Substitutions in a nanobody designed against a phage tail assembly chaperone

The target was the phage tail assembly chaperone protein (TAC) from Lactobacillaceae, possibly a single domain of it: MSKVLGFKSFTLPINGKDEKFSFNMRFSELLDEFVKGTNNGITFEVGLKMVMSKLIMEESPIALRDILLVANHAVGGKLTVKTLNDYFEEDGTDLDALSQMVITNLEETRFTSKVVAAVQKQAAAQ

The starting nanobody had the sequence: QVQLQESGGGLVQAGGSLRLSCAASGNTRRLNLMGWYRQAPGKEREFVAAIFTGGGARYADSVKGRFTISRDNAKNTVYLQMNSLKPEDTAVYYCASFSGGYWGQGTQVTVSS

Structure prediction before any mutation:
């Protein structure tokens, strides 16, 4: 089984089902729609930086959830906010590990790697 | 890049036990969530069990109470203890790194009636 270079993906077992997440072009489209719907008039790059800053610097579970939701829908998944909230609340769900999984994949994805690197550099300078 | 090597498969009678091991090497940032899938002939691959670095485990309903997943982070190795095995558990078992979709080559488990 080979991986598509430049478009990273991963899976999580949620409710006994293998849910897929991808940071493909569709993810970028959906994230752009998401950030513009919640932050009027901002560019995609600014919106992505805001979301990544919340994930990396603030360790926001809401940012993590929203990225996972968009990445699941990018591959035709049907996860909801409720399903992800319930999953986050389950005993044994490791939010730090999930955050690191997301960050690692975004670092290795061609459309997001520069923004992630910039935010990581900013975080290290604090 | 992650390399995953399964071991411990074999032939066992129904009601018996086997312990699978999976040694991981390579990019340790990809080992946050590891586990097992299985695929029986003519069937789709299905999730079996997964375990986070911190020890939180998840199981498919079909194996709860019979299978136990564990890990040794110092050795980057994941284990699947399979008890009370049934013929329906017969499959190729694949070790997985969920963080990037890495898979081993699989190990055959055959449970005879």
């Amino acid at each position: 089984m080979s991986k598509v270079l430049g478009f990273k993906s991963f899976t999580l077992p949620i409710n006994g089902k293998d849910e897929k997440f991808s940071f493909n072009m569709r993810f970028s489209e959906l994230l752009d729609e998401f950030v513009k719907g919640t932050n009027n008039g901002i560019t995609f790059e600014v919106g992505l930086k805001m979301v990544m800053s919340k994930l990396i610097m603030e360790e926001s579970p809401i940012a993590l959830r929203d990225i996972l939701l968009v990445a699941n829908h990018a591959v035709g998944g049907k996860l909801t906010v409720k399903t992800l909230n319930d999953y986050f609340e389950e005993d044994g769900t490791d939010l730090d590990a999930l955050s690191q999984m997301v960050i690692t994949n975004l670092e290795e994805t061609r459309f997001t790697s520069k923004v992630v690197a910039a935010v990581q550099k900013q975080a290290a300078a604090q | 890049q992650v390399q995953l090597q399964e071991s411990g498969g074999g032939l066992v009678q129904a009601g018996g036990s086997l312990r699978l091991s999976c040694a991981a090497s390579g990019n340790t940032r990809r080992l946050n969530l590891m586990g097992w899938y299985r695929q029986a002939p003519g069937k789709e691959r299905e999730f079996v069990a997964a375990i986070f670095t911190g020890g939180g485990a998840r199981y498919a309903d079909s194996v709860k109470g019979r299978f136990t997943i564990s890990r040794d982070n110092a050795k980057n190795t994941v284990y699947l203890q399979m008890n009370s095995l049934k013929p329906e558990d017969t499959a190729v078992y694949y070790c997985a790194s969920f963080s990037g979709g890495y898979w081993g080559q699989g190990t055959q488990v055959t449970v005879s009636s």

The site comprised a target strand (Lys8 to Pro13) with nearby Asp18, an acidic loop (Glu90 to Asp94) and a helix face (Ala97 to Glu108). The nanobody's CDR1 lay against the helix, CDR2 met the loop and the start of the helix, and CDR3 bridged strand and helix. Numbering is sequential along each chain and follows no antibody scheme.

All structures and binding effects were computed, not measured, and may be mistaken. Each variant was built from and compared with the parent, the best design up to that point.

1. Leu33 to Val in CDR1, with Arg58 to Lys in CDR2, was predicted to strengthen binding. Val33 touched target Leu12 instead of Met101. Lys58 kept the arginine's salt bridge to target Glu90 and hydrogen bonds to Thr93 and the Asp91 backbone, and added packing on Tyr87 and Thr93. The slimmer cation may have fitted this acidic loop better, although neither substitution was tested alone. This variant became the parent.

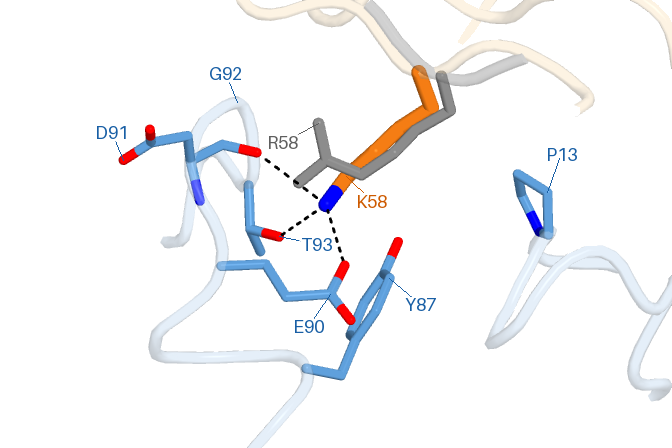
Arg58 to Lys near target Tyr87, Glu90 and Thr93, with the old side chain gray, the new one orange and target residues blue. The close-ups each come from a single predicted structure, whose polar contacts are dashed; the text goes by what most predictions agree on, which may be fewer bonds.

2. With Lys58 to Arg and Gly101 to Asp in CDR3, the nanobody was predicted to bind much worse. Arg58 retained the salt bridge but lost the bond to the target's Asp91 backbone and the packing on Thr93. Nanobody position 101 made no lasting contact before or after, so any effect of the aspartate went unexplained.

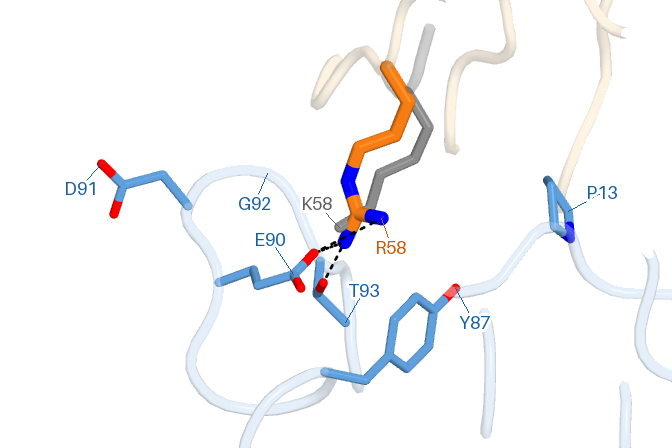
Lys58 to Arg beside target Tyr87, Glu90, Asp91 and Thr93.

3. Arg30 to Tyr in CDR1 and Gly54 to Leu in CDR2 were together predicted to weaken binding. Tyr30 removed a like-charge pairing with target Lys8, but traded the Glu108 salt bridge for a neutral hydrogen bond and packing, and lost the bond to Asn105. Leu54 added packing on target Asp94, while the nanobody's Asn32 and Phe98 lost contacts. These losses apparently outweighed the gains.

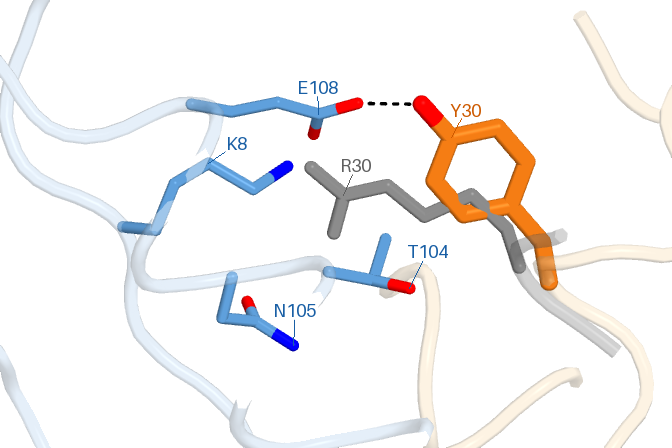
Arg30 to Tyr near target Lys8, Thr104, Asn105 and Glu108.

4. Combining Arg30 to Asn with Phe52 to Ala in CDR2 was predicted to weaken binding greatly, and no reliable complex was modelled. The parent's Phe52 lay across target Gly92, Thr93, Asp94, Ala97 and Leu98, a surface too broad for a methyl group to cover. Asn30 also lacked the charge to pair with target Glu108.

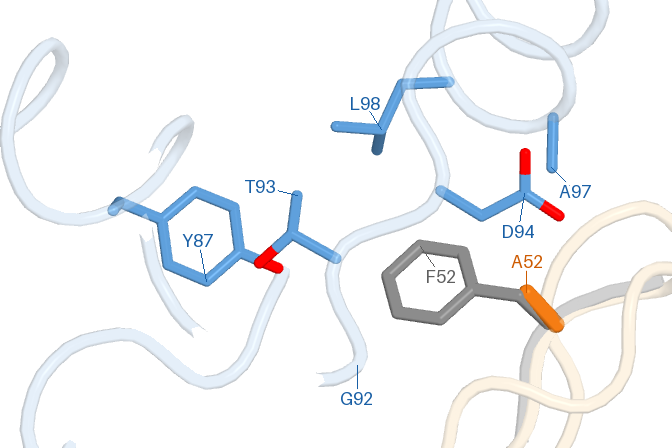
Phe52 to Ala, laid onto the parent's pose, near target Asp94, Ala97 and Leu98.

5. The variant carrying Arg29 to Tyr in CDR1 and Tyr102 to His in CDR3 was predicted to bind far worse. Tyr29 gave up a salt bridge with target Glu107 for packing on Thr104 and Glu108 and a hydrogen bond to Glu108. Lost charge pairing may have contributed. Nanobody position 102 had no stable contact with either residue, leaving its share unclear.

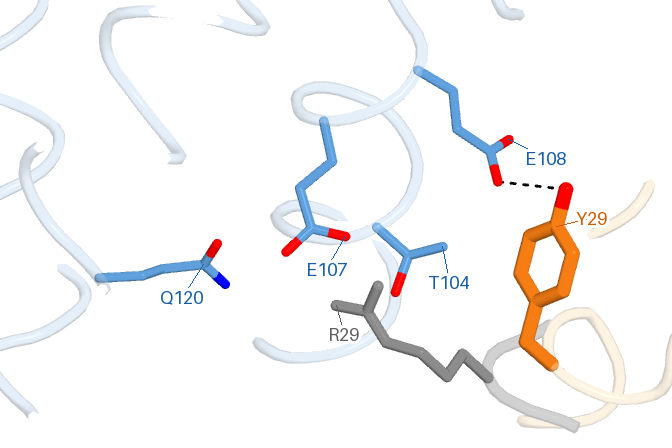
Arg29 to Tyr beside target Thr104, Glu107 and Glu108.

6. Asn32 to Ile in CDR1, paired with Lys58 to Asn, was predicted to weaken binding sharply, leaving the binding mode uncertain. Asn32 had rested on target Ala97, Gln100 and Met101, where a branched side chain might fit poorly. Asn58, short and neutral, could not reproduce the salt bridge to target Glu90.

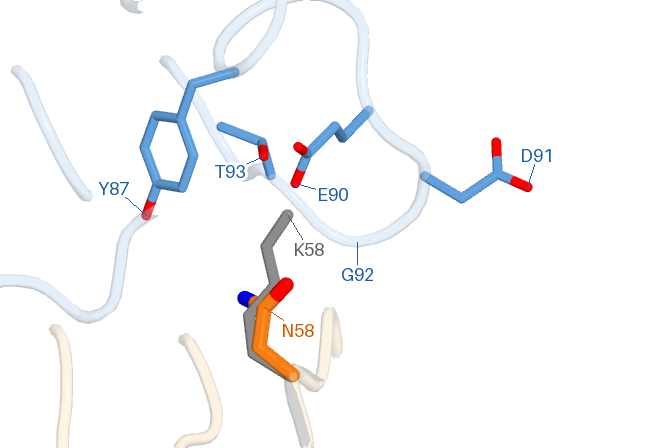
Lys58 to Asn, laid onto the parent's pose, near target Glu90, Asp91 and Thr93.

7. Phe98 to Arg alone, in CDR3, was predicted to make binding much worse, with no dependable placement on the target. Phe98 had packed against target Thr11. A long, charged side chain was probably difficult to accommodate beside this strand.

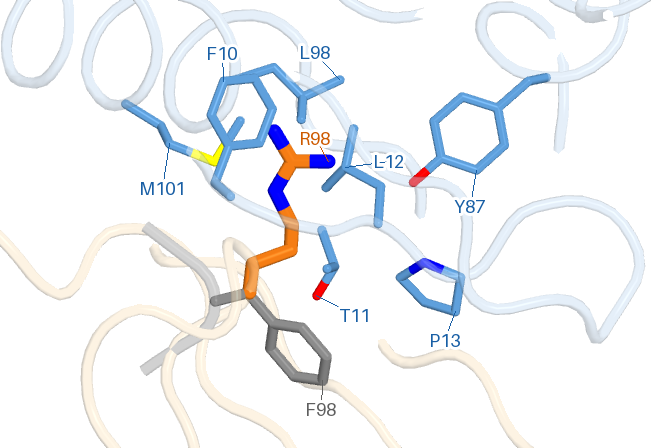
Phe98 to Arg, laid onto the parent's pose, near target Thr11, Leu12 and Pro13.

8. For Phe52 to Leu with Gly101 to Leu, much weaker binding was predicted, and no convincing complex emerged. Leu52 preserved hydrophobicity but lacked the flat ring that had spanned the target's loop and helix. Nanobody Gly101 had no steady contact, though replacing it could have restricted the CDR3 backbone.

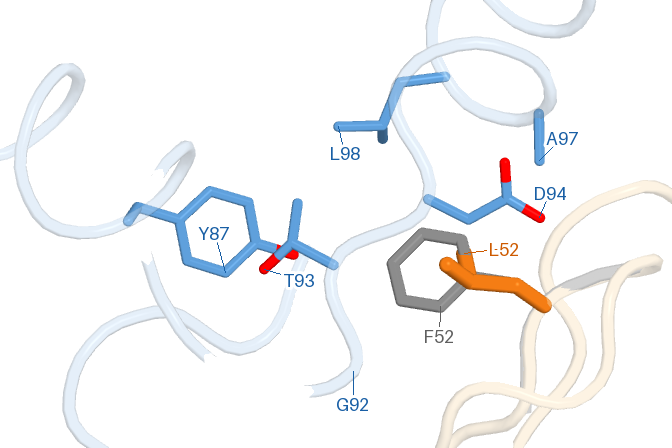
Phe52 to Leu, laid onto the parent's pose, near target Gly92, Ala97 and Leu98.

9. Phe52 to Ile together with Lys58 to Ala was predicted to bind far worse and could not be placed reliably. The pair removed both the ring over target Ala97 and Leu98 and the amine facing Glu90, so CDR2 plausibly lost most of its hold.

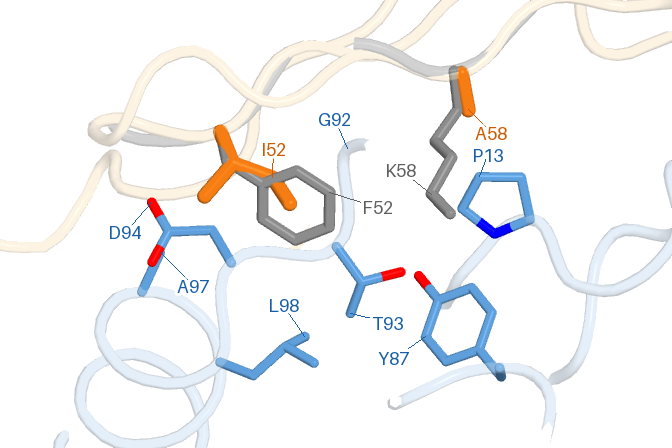
Phe52 to Ile and Lys58 to Ala, laid onto the parent's pose, near target Tyr87, Thr93 and Leu98.

10. Phe98 to Asn alone was predicted to strengthen binding. In place of the ring's packing on target Thr11, Asn98 hydrogen-bonded to that residue, and the two backbones paired as they had in the starting design. Given the arginine result, the strand seemed to favor a compact, neutral hydrogen-bonding partner. This variant became the parent.

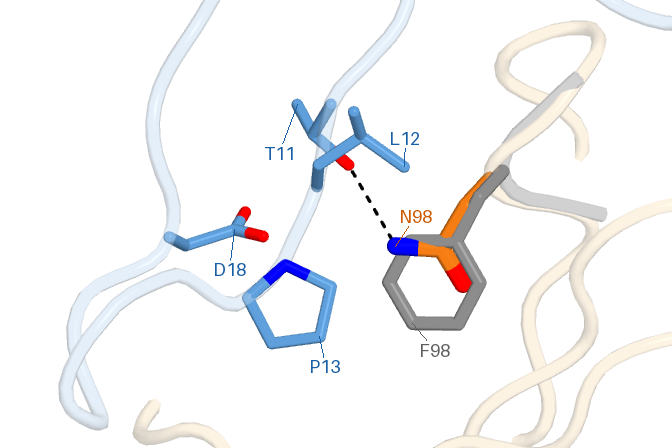
Phe98 to Asn beside target Thr11, Leu12 and Pro13.

11. Introducing Arg30 to Trp and Gly56 to Pro in CDR2 was predicted to weaken binding severely, with no well-defined complex. Trp30 could not form the salt bridge to target Glu108. Gly56 had only grazed target Gly92, but a rigid proline may have distorted CDR2.

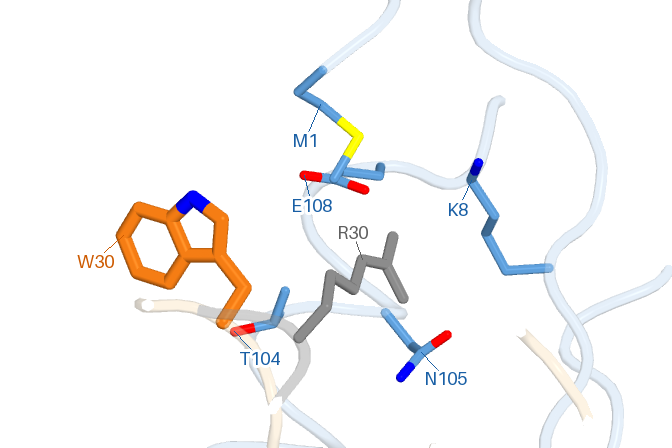
Arg30 to Trp, laid onto the parent's pose, near target Lys8, Asn105 and Glu108.

12. A variant with Asn32 to Phe and Lys58 to Asn was predicted to bind much worse. Phe32 packed on target Gln100, Met101 and Thr104, leaving Ala97. Of the lysine's network, Asn58 kept only a link to target Glu90, now a hydrogen bond, which made it a likely cause. Nanobody Arg29, Val33 and Ala50 also lost contacts.

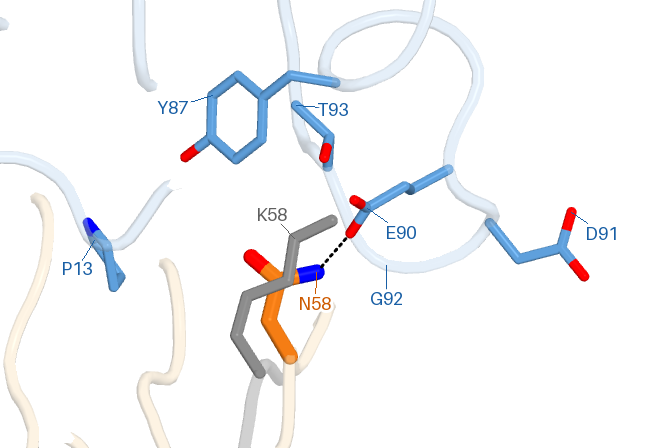
Lys58 to Asn beside target Tyr87, Glu90, Asp91 and Thr93.

13. Arg29 to Ser plus Lys58 to Ala was predicted to weaken binding greatly, and the model settled on no clear arrangement. In this parent, Arg29 paired with target Glu107 and Glu108, and Lys58 with target Glu90. The variant thus removed positive charge from two acidic patches at once.

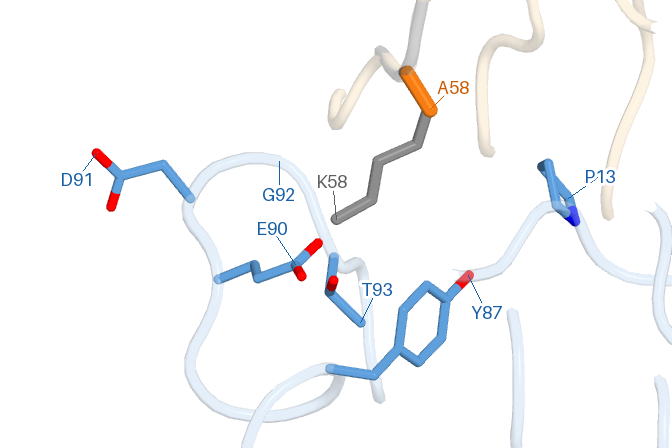
Lys58 to Ala, laid onto the parent's pose, near target Tyr87, Glu90 and Thr93.

14. Asn32 to Phe, combined with Ser99 to Asp in CDR3, was predicted to bind better. Phe32 again covered target Gln100, Met101 and Thr104. Asp99 stayed against target Met101 and bonded to Asn105 through its side chain, where serine had used its backbone. Nanobody Val33 moved from target Leu12 to Met101, and nanobody Gly100 paired backbones with target Ser9. Arg29, Val33 and Ala50 lost the same contacts as in variant 12, suggesting that those losses were tolerable. The gain could not be assigned to either substitution, and both were carried into the new parent.

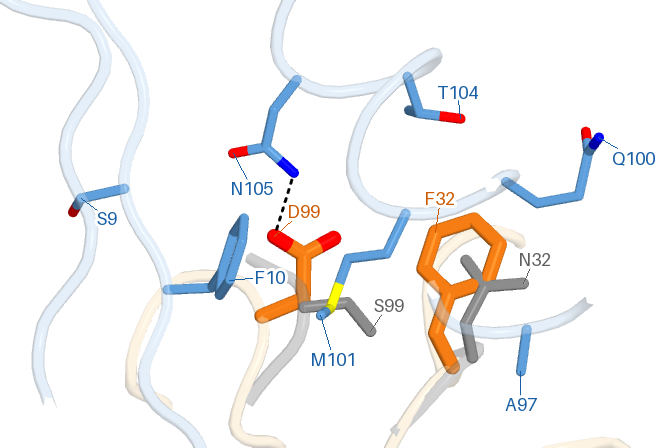
Asn32 to Phe and Ser99 to Asp near target Gln100, Met101, Thr104 and Asn105.

15. Phe32 to Leu with Gly100 to Asn in CDR3 was predicted to weaken binding considerably. Leu32 kept target Met101 but exchanged Gln100 and Thr104 for Ala97 and Leu98. Asn100 lost the backbone bond to target Ser9 and merely brushed the strand, perhaps because close approach required glycine. Nanobody Gly54 and Lys58 also lost bonds to the acidic loop.

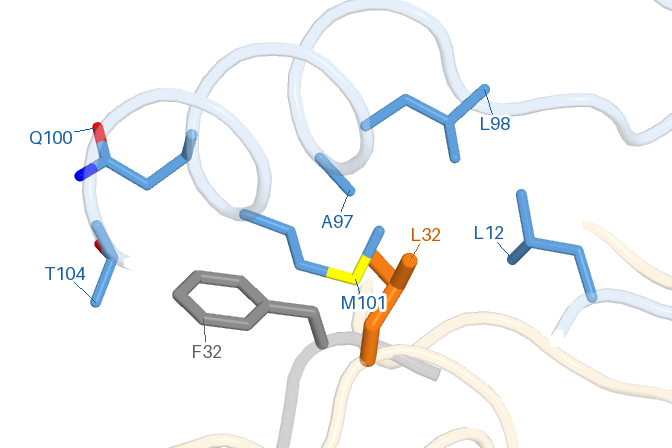
Phe32 to Leu among target Ala97, Leu98, Gln100, Met101 and Thr104.

16. Lys58 to Asn by itself was predicted to bind far worse and yielded no trustworthy complex. This isolated the lysine, whose charge and reach toward target Glu90, Asp91 and Thr93 were the probable requirements. The same substitution could have accounted for variants 6 and 12.

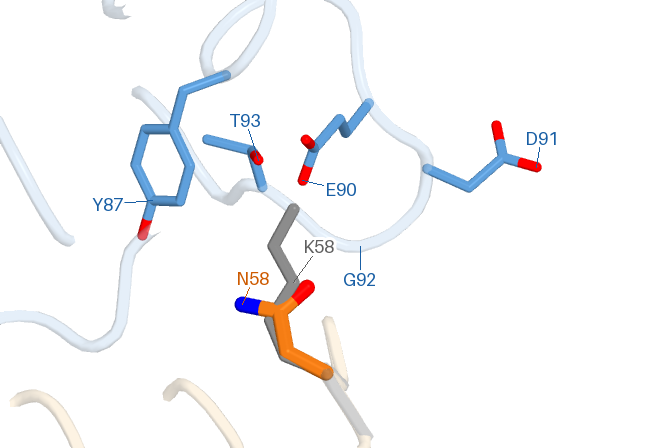
Lys58 to Asn, laid onto the parent's pose, near target Tyr87, Glu90 and Asp91.

17. With Phe32 to Ile and Gly100 to Lys, binding was predicted to be much worse. Ile32 touched target Ala97 and Met101 but no longer Gln100 or Thr104. Lys100 lost the backbone pairing with target Ser9 and scarcely met the strand. The pattern resembled variant 15, and again the two effects could not be separated.

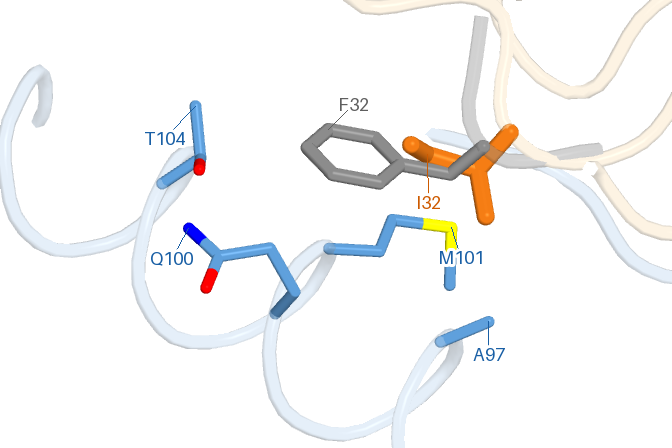
Phe32 to Ile beside target Ala97, Gln100, Met101 and Thr104.

18. Gly56 to Tyr and Gly100 to Arg were jointly predicted to weaken binding greatly. Tyr56 packed on target Gly92 and Asp94, while Arg100 packed on target Thr11 and formed a salt bridge with Asp18. However, the nanobody shifted, losing its backbone pairing with target Ser9 and contacts made by Val33, Phe52 and Lys58. The added bulk apparently gained contacts at the expense of the existing fit.

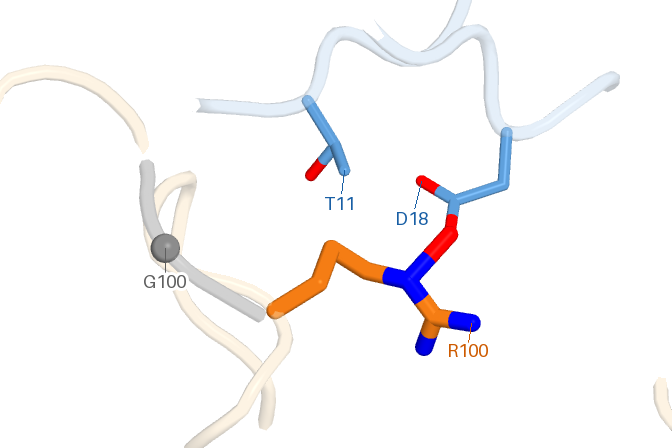
Gly100 to Arg near target Thr11 and Asp18, with the parent laid onto the variant's pose.

The best design was variant 14, which had a confidently modelled interface and was predicted to bind far better than the starting nanobody. It carried Asn32 to Phe, Leu33 to Val, Arg58 to Lys, Phe98 to Asn and Ser99 to Asp.

Its sequence was: QVQLQESGGGLVQAGGSLRLSCAASGNTRRLFVMGWYRQAPGKEREFVAAIFTGGGAKYADSVKGRFTISRDNAKNTVYLQMNSLKPEDTAVYYCASNDGGYWGQGTQVTVSS

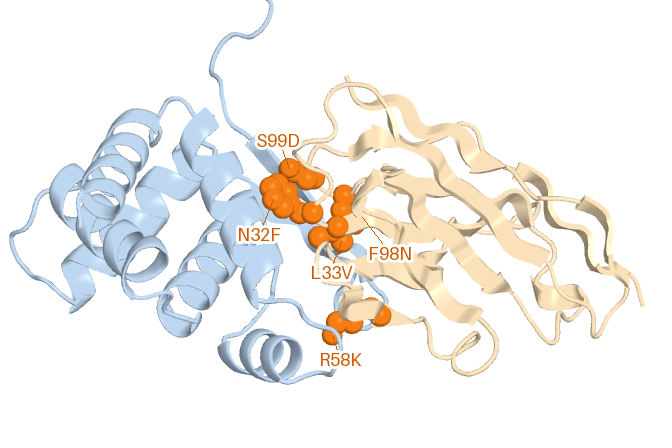
The final complex, with the target pale blue, the nanobody pale orange and side chains that differ from the start as orange spheres.

At the target's acidic loop, the predictions favored a long, positively charged side chain at nanobody position 58, preferably lysine, with Phe52 covering the junction of loop and helix. Along the target helix, they favored nanobody Phe32, Val33 and Asp99 around Met101, with Arg30 paired to Glu108. At the target strand, they favored hydrogen bonding from a compact Asn98 to Thr11 and from the Gly100 backbone to Ser9. Framework Tyr37 and Phe47, never varied, met target Asp18 and Pro13.

The clearest substitutions to avoid were asparagine at nanobody position 58 and arginine at 98, each tested alone. The predictions also disfavored aliphatic replacements for Phe52 or Phe32, loss of Arg29 or Arg30, and replacement of the CDR2 and CDR3 glycines, although that evidence came only from paired substitutions.